Designing a minibinder against IalB

The target is invasion associated locus B (IalB) protein from an unclassified Pseudovibrio, possibly a single domain of it.

Target sequence: MGLFGSAYKFARRVRVQTLVFLACSLVMTPGFVQDATAGASFWQTKCEGVSREASGLRCVAVQTISLKKSKKLLFKFEVVAPPSNRKPYLLIQGPLGIHLSAGWQLFLDEKLQETLPINTCDARGCFSSKQLNADLLRSWSKGSKLMIKFAPSPGKEQIVDIPLQGFGKALNAIR

Starting binder: NFFKAMDDSSIIALIPYLYENISDKEELIKILKKMIEELEKEIAAGGGSFSRAYFMAKIYLDDAEQ

The two are predicted to dock like this:
């Protein structure tokens, strides 16, 4: 086998190594996205005044996003469903010291859903509230993630992922 | 100011108690409106962290008015 046989074997070896490398990359990524977001919580039901007979029991569906190193709260999403007609409301708490006029830009599965104005801020954070209609509830229950985009300073952008896995279950538990 | 002695979490815990124990809907609405007015005063004065309690009271008021 002359020079052509050696070149063919080399080229074939390179292609095989490329396929093995891609397969290893795929294997090295299973579940790692969830591990990379280990600081993010899935939706949970939290109840206050815990008693089965307590008429004043309040339950909320909640997700919190914290910084991995400091464990400081970055975002808190709370959904409440008051008892008269069970219309759910969203309350967002986000960081202080941001460019307020940009608001909270909410994306569902990478598509802009809406921009919420930041209504008030206090020492704990900046807050927005919104009623969730039936269409939003269905889309969030079927969706994979929200993203919240905001301006840490003028001309800057930051995006935080808010996974929707478990949202529908948590919502049904508070209705 | 009545809420100077209460923190955000205590006010929030009061709201569902009022909702469950006041059967007169018009009375409940009046109390929630007064609570919101007092919370607005505290927020405008820059005192404390009352924004969460304020939004919870507004949510329950909207529900009560349905």
């Amino acid at each position: 086998m002359g020079l052509f046989g050696s070149a063919y074997k080399f080229a074939r070896r390179v292609r095989v190594q490329t396929l093995v490398f891609l397969a290893c990359s795929l294997v090295m990524t299973p579940g790692f996205v969830q591990d990379a977001t280990a600081g993010a919580s899935f939706w949970q039901t939290k109840c206050e005044g815990v008693s089965r007979e307590a008429s004043g029991l309040r339950c909320v569906a909640v997700q919190t996003i914290s910084l991995k190193k400091s464990k400081k709260l970055l975002f808190k999403f709370e959904v409440v469903a008051p008892p008269s007609n069970r219309k759910p409301y969203l309350l967002i708490q986000g960081p202080l010291g941001i460019h307020l006029s940009a608001g909270w830009q909410l994306f569902l599965d990478e598509k802009l859903q809406e921009t919420l104005p930041i209504n008030t801020c206090d020492a704990r954070g900046c807050f927005s509230s919104k009623q969730l209609n039936a269409d939003l509830l269905r889309s969030w229950s079927k969706g994979s993630k929200l993203m919240i985009k905001f301006a840490p300073s003028p001309g800057k952008e930051q995006i935080v992922d808010i996974p929707l896995q478990g949202f529908g279950k948590a919502l049904n538990a508070i209705r | 100011n009545f809420f100077k002695a209460m923190d955000d979490s205590s006010i929030i815990a009061l709201i569902p108690y009022l909702y469950e124990n006041i059967s007169d809907k018009e009375e409940l609405i009046k109390i929630l409106k007064k609570m919101i007015e007092e919370l607005e005063k505290e927020i405008a004065a820059g005192g404390g962290s009352f924004s969460r309690a304020y939004f919870m009271a507004k949510i329950y008021l909207d529900d009560a008015e349905q």

Every structure here is computed, and every gain or loss in binding is a prediction from a modeled interface rather than a measurement.

The first mutant combines F55->M, M56->A and D63->E in the binder's third helix, for a predicted loss against the starting design, our initial reference. Originally, F55 rests against the target's L91, N119, F127 and S129, M56 touches target V80, and D63 hydrogen-bonds to the target loop at S84 and N85. The mutant cannot be placed reliably on the target, so its contacts are unknown and no single substitution can be blamed.

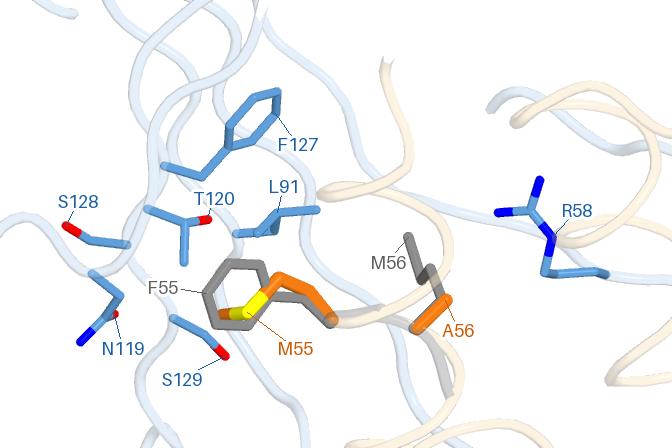
F55->M and M56->A laid onto the earlier pose, with old side chains gray, new ones orange and target residues, including L91, N119 and F127, blue. The close-ups each come from a single predicted structure, whose polar contacts are dashed; some don't hold up in repeat predictions, and the text doesn't count them.

F55->Q alone gives a predicted gain. Glutamine keeps contact with the target's L91 and N119 and adds hydrogen bonds to its T120 and S129. This strand surface mixes hydrophobic and polar groups, and an amide probably satisfies partners that a phenyl ring can only cover. This mutant becomes the reference.

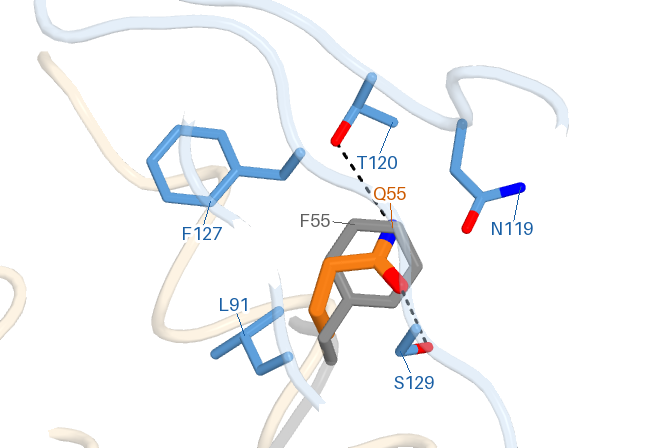
F55->Q among target L91, N119, T120, F127 and S129.

With S51->N, the result is a large predicted loss. At the start of the third helix, serine hydrogen-bonds to the target's T120 and D122. Asparagine retains the bonds to D122 but not to T120, and the neighboring binder residue F50 loses its backbone bond to D122. The longer side chain seems to disturb a close fit.

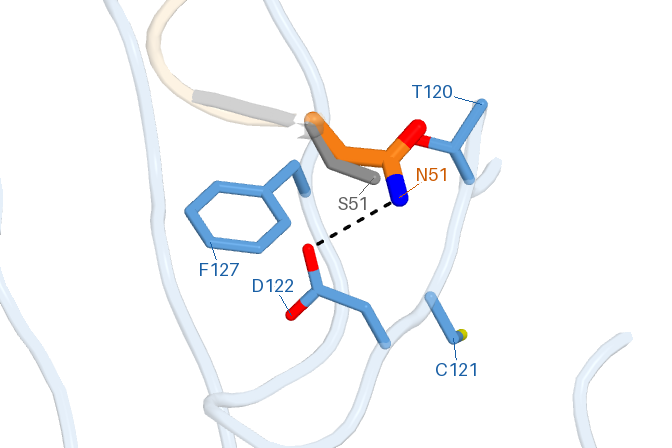
S51->N near target T120, D122 and F127, with the old binder laid onto the new pose.

Pairing P16->E with E20->L in the first helix brings a predicted gain. Proline merely touches the target's R58, whereas glutamate forms a salt bridge with it. Leucine trades the old contact with target S55 for nonpolar contacts with target V50 and P83. Either could help, and the binder also shifts position, so the credit is unassigned. Both substitutions enter the reference.

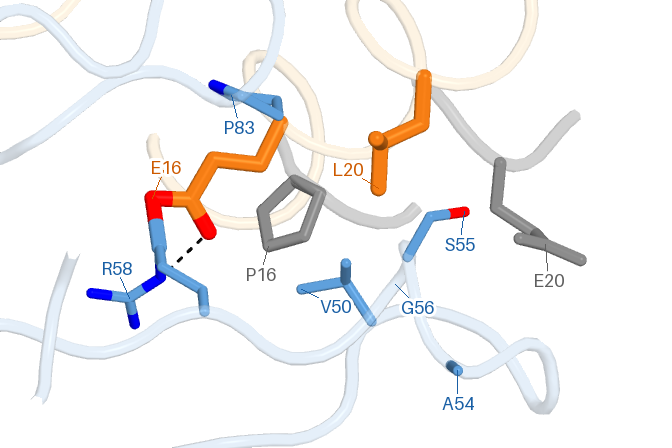
P16->E and E20->L near target V50, S55, R58 and P83.

A predicted loss follows K34->E with Y54->L. Binder position 34, in the second helix, has no lasting target contact with either side chain. Y54 lies against the target's T120, which leucine only grazes, and binder S51 loses a hydrogen bond to the backbone of target C121. A looser fit there may matter, but this mutant cannot separate it from the charge reversal.

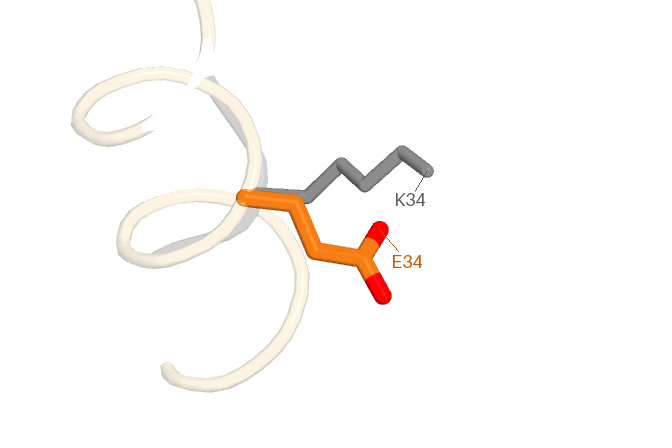
K34->E, with no target residue near enough to draw.

Combining D8->H, F50->L and Y54->W produces a predicted loss. Histidine gives up the salt bridge from binder D8 to target R124, while L50 preserves the backbone bond to target D122. Tryptophan reaches the target's N119 as well as T120, but binder Q55 switches a hydrogen bond from T120 to N119. The missing charge pair is a plausible cause, though it is not isolated.

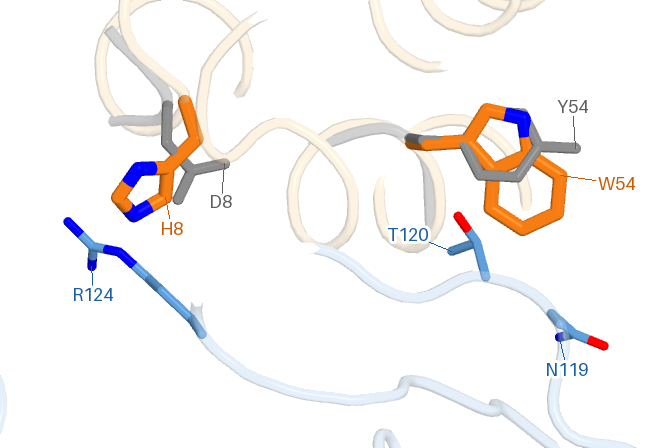
Y54->W and D8->H near target N119, T120 and R124, with the old binder laid onto the new pose.

The single substitution I59->M causes a large predicted loss. Isoleucine, in the third helix, sits against the target's P82, Y89 and S129. Methionine exchanges S129 for V80, while binder D63 and Q66 lose some of their hold on target N85 and Y89. Being hydrophobic is apparently not enough: the compact, branched shape may be what seats the end of this helix.

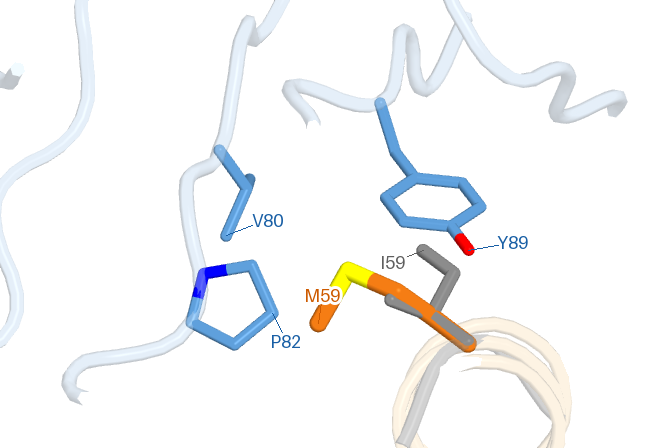
I59->M beside target V80, P82 and Y89, with the old binder laid onto the new pose.

Together, S49->R, Q55->H, M56->S and D63->N lead to a large predicted loss. In the reference, S49 touches the target's D122 and R124, Q55 bonds to its T120 and S129, M56 meets its V80, and D63 bonds to its N85. Much of the interface is therefore altered at once, and the mutant has no dependable modeled position from which to judge the parts.

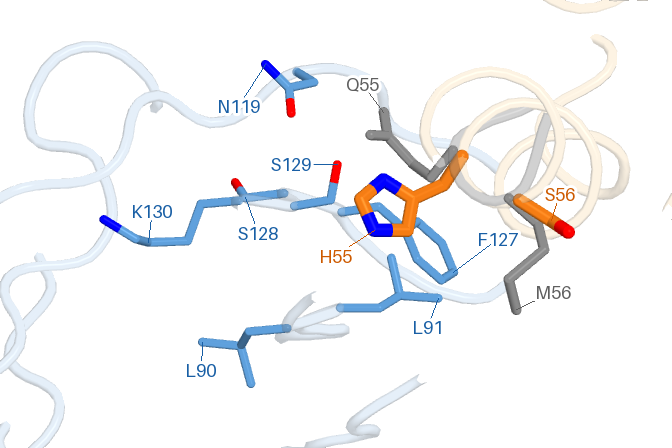
Q55->H and M56->S laid onto the earlier pose, near target L91, N119, F127 and S129.

For I59->F with Q66->H, the prediction is a large loss. The binder's last residue, Q66, hydrogen-bonds to target K87, Y89 and Q131. Histidine may not reproduce those bonds, and phenylalanine may crowd the space isoleucine fills beside target P82 and Y89. Both ideas are conjecture, since the mutant's placement is uncertain.

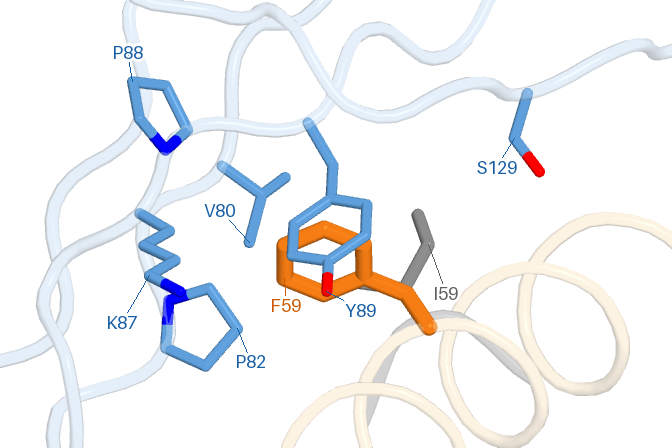
I59->F laid onto the earlier pose, near target V80, P82, Y89 and S129.

L20->I, R52->K, D62->N and D63->I amount to a large predicted loss. Binder K52 keeps the salt bridge to target E78, and N62 keeps the hydrogen bond to target Y89. However, I20 no longer reaches target V50, I63 lacks the old hydrogen bonds to target N85 and Y89, and the binder moves. Removing the polar side chain at 63 is a reasonable suspect, but no mutant tests it alone.

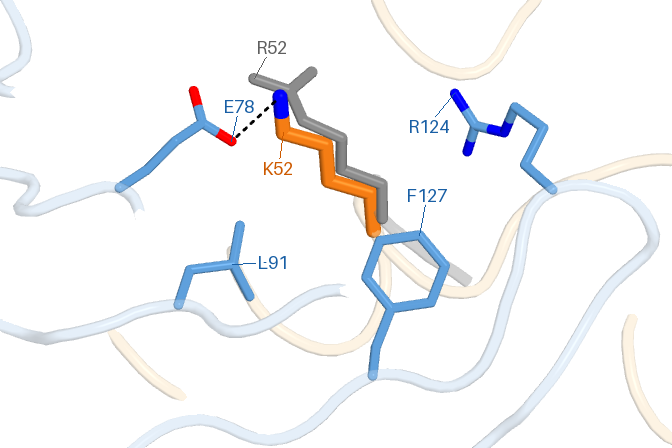
R52->K near target E78, L91, R124 and F127.

A mutant carrying D8->E, L18->N, L20->D and S49->K shows a predicted gain. D20 gives up leucine's nonpolar contacts and joins binder E16 in forming salt bridges to target R58. E8 keeps the bridge to target R124, despite lying near the like-charged target D122. K49 still touches both of these but loses a backbone bond to R124, and position 18 stays off the interface. Binder Y19 also gains a hydrogen bond to the backbone of target S84. The extra acid at R58 may help, but the gain belongs to the set, which is carried into the reference.

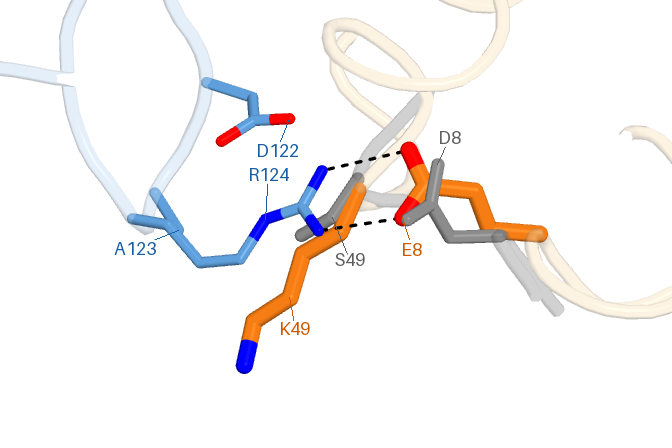
S49->K and D8->E near target D122, A123 and R124.

On its own, K34->E yields a large predicted loss. Neither side chain holds a contact with the target, and the only reported change is that binder Q55 rests less against target S129. The contacts do not explain a loss this size. It also cautions against blaming Y54->L for the earlier loss in which K34->E took part.

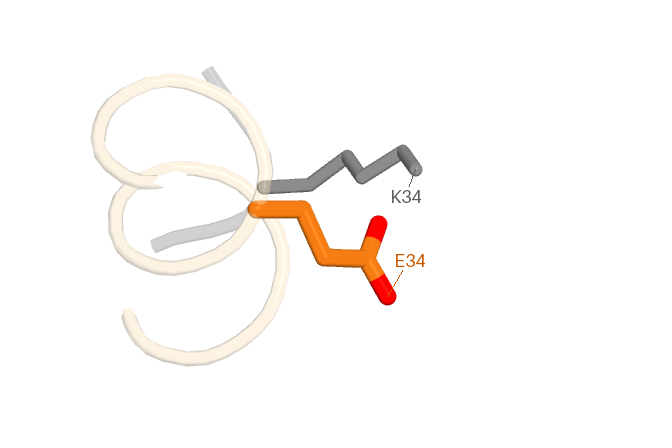
K34->E, with no target residue in drawing range.

The combination of E16->S, D20->L, Q55->E and M56->N incurs a large predicted loss. It removes both acids that pair with target R58, puts a charge where the neutral amide meets target L91 and F127, and makes the contact with target V80 polar. Any of these could be costly, but the modeling finds no convincing bound arrangement to inspect.

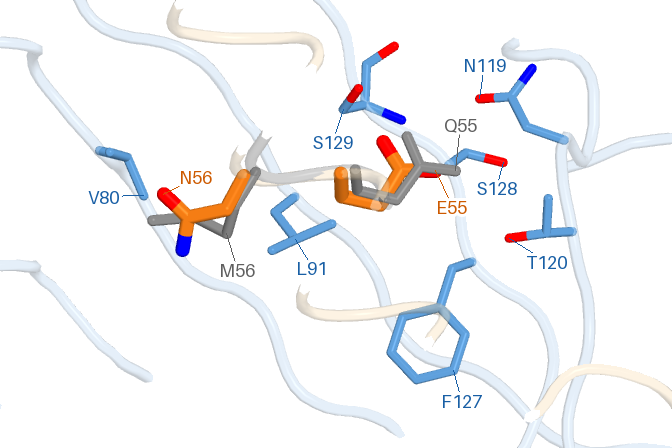
Q55->E and M56->N laid onto the earlier pose, near target V80, L91, T120, F127 and S129.

S9->K, K49->P and F50->L deliver a predicted gain. Position 9 makes no persistent target contact, P49 touches target D122 and R124 as lysine does, and L50 keeps the backbone bond to D122. Unchanged contacts offer no explanation, although proline might stiffen the loop leading into the third helix. All three substitutions join the reference.

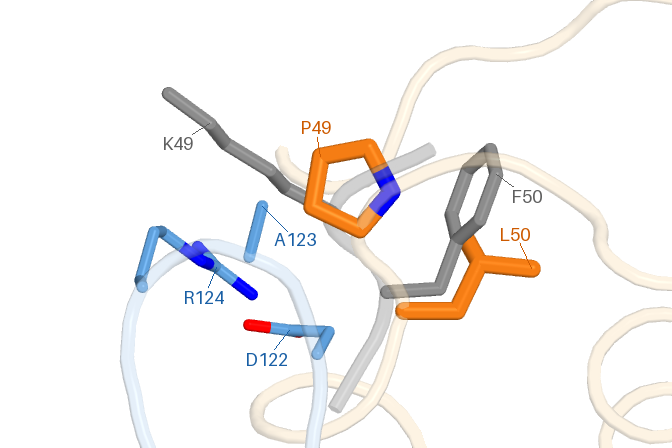
K49->P and F50->L near target D122, A123 and R124.

With F2->I, F3->L and I22->T, the prediction is essentially unchanged. These binder loop positions do not engage the target before or after, which fits the neutral result. The reference stays.

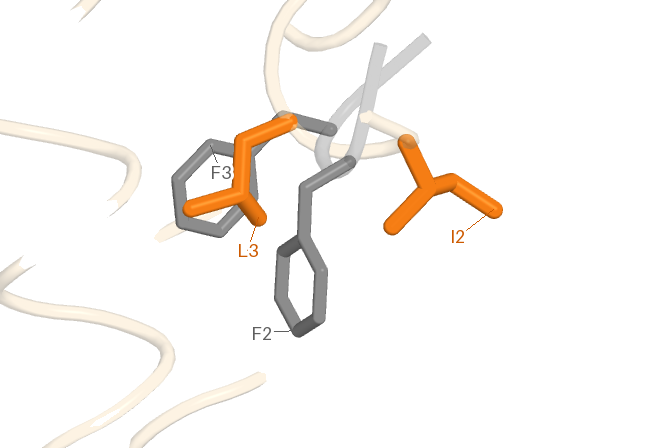
F2->I and F3->L, with no target residue close enough to show.

The best design overall is the reference reached with S9->K, K49->P and F50->L, a large predicted gain over the start with a confidently modeled interface. Its net substitutions are D8->E, S9->K, P16->E, L18->N, E20->D, S49->P, F50->L and F55->Q.

Final binder: NFFKAMDEKSIIALIEYNYDNISDKEELIKILKKMIEELEKEIAAGGGPLSRAYQMAKIYLDDAEQ

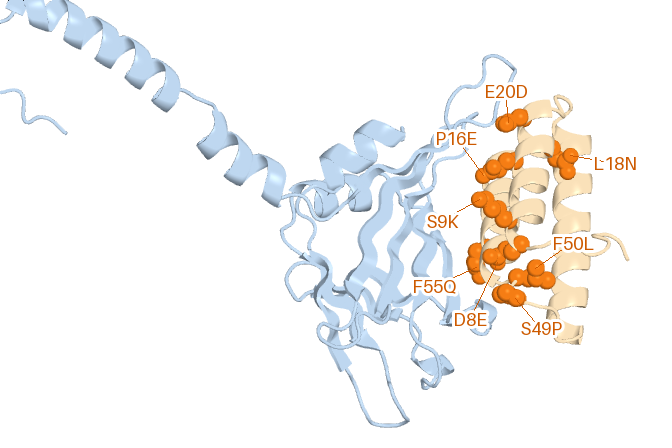
The final complex, with the target pale blue, the binder pale orange and side chains that differ from the start as orange spheres.

The predictions favor a binder whose third helix fits closely along the target's strands. The clearest evidence comes from single substitutions: a small serine at binder position 51 for target T120 and D122, glutamine at 55 for the partly polar patch around target L91, N119 and S129, and branched isoleucine at 59 against target P82 and Y89.

Support for the rest comes from grouped substitutions and modeled contacts. The favored design offers acids at 16 and 20 to target R58, an acid at 8 to target R124, and a base at 52 to target E78. Y19, Y54 and M56 rest against the target's P82 to S84 loop, T120 and V80 respectively, while polar D62, D63 and Q66 hydrogen-bond around target N85 and Y89.

The predictions argue against asparagine at 51, methionine at 59 and, less directly, removing those charge pairs or the hydrogen bonds at the helix end. They also disfavor glutamate in place of binder K34, even though that position makes no steady contact with the target.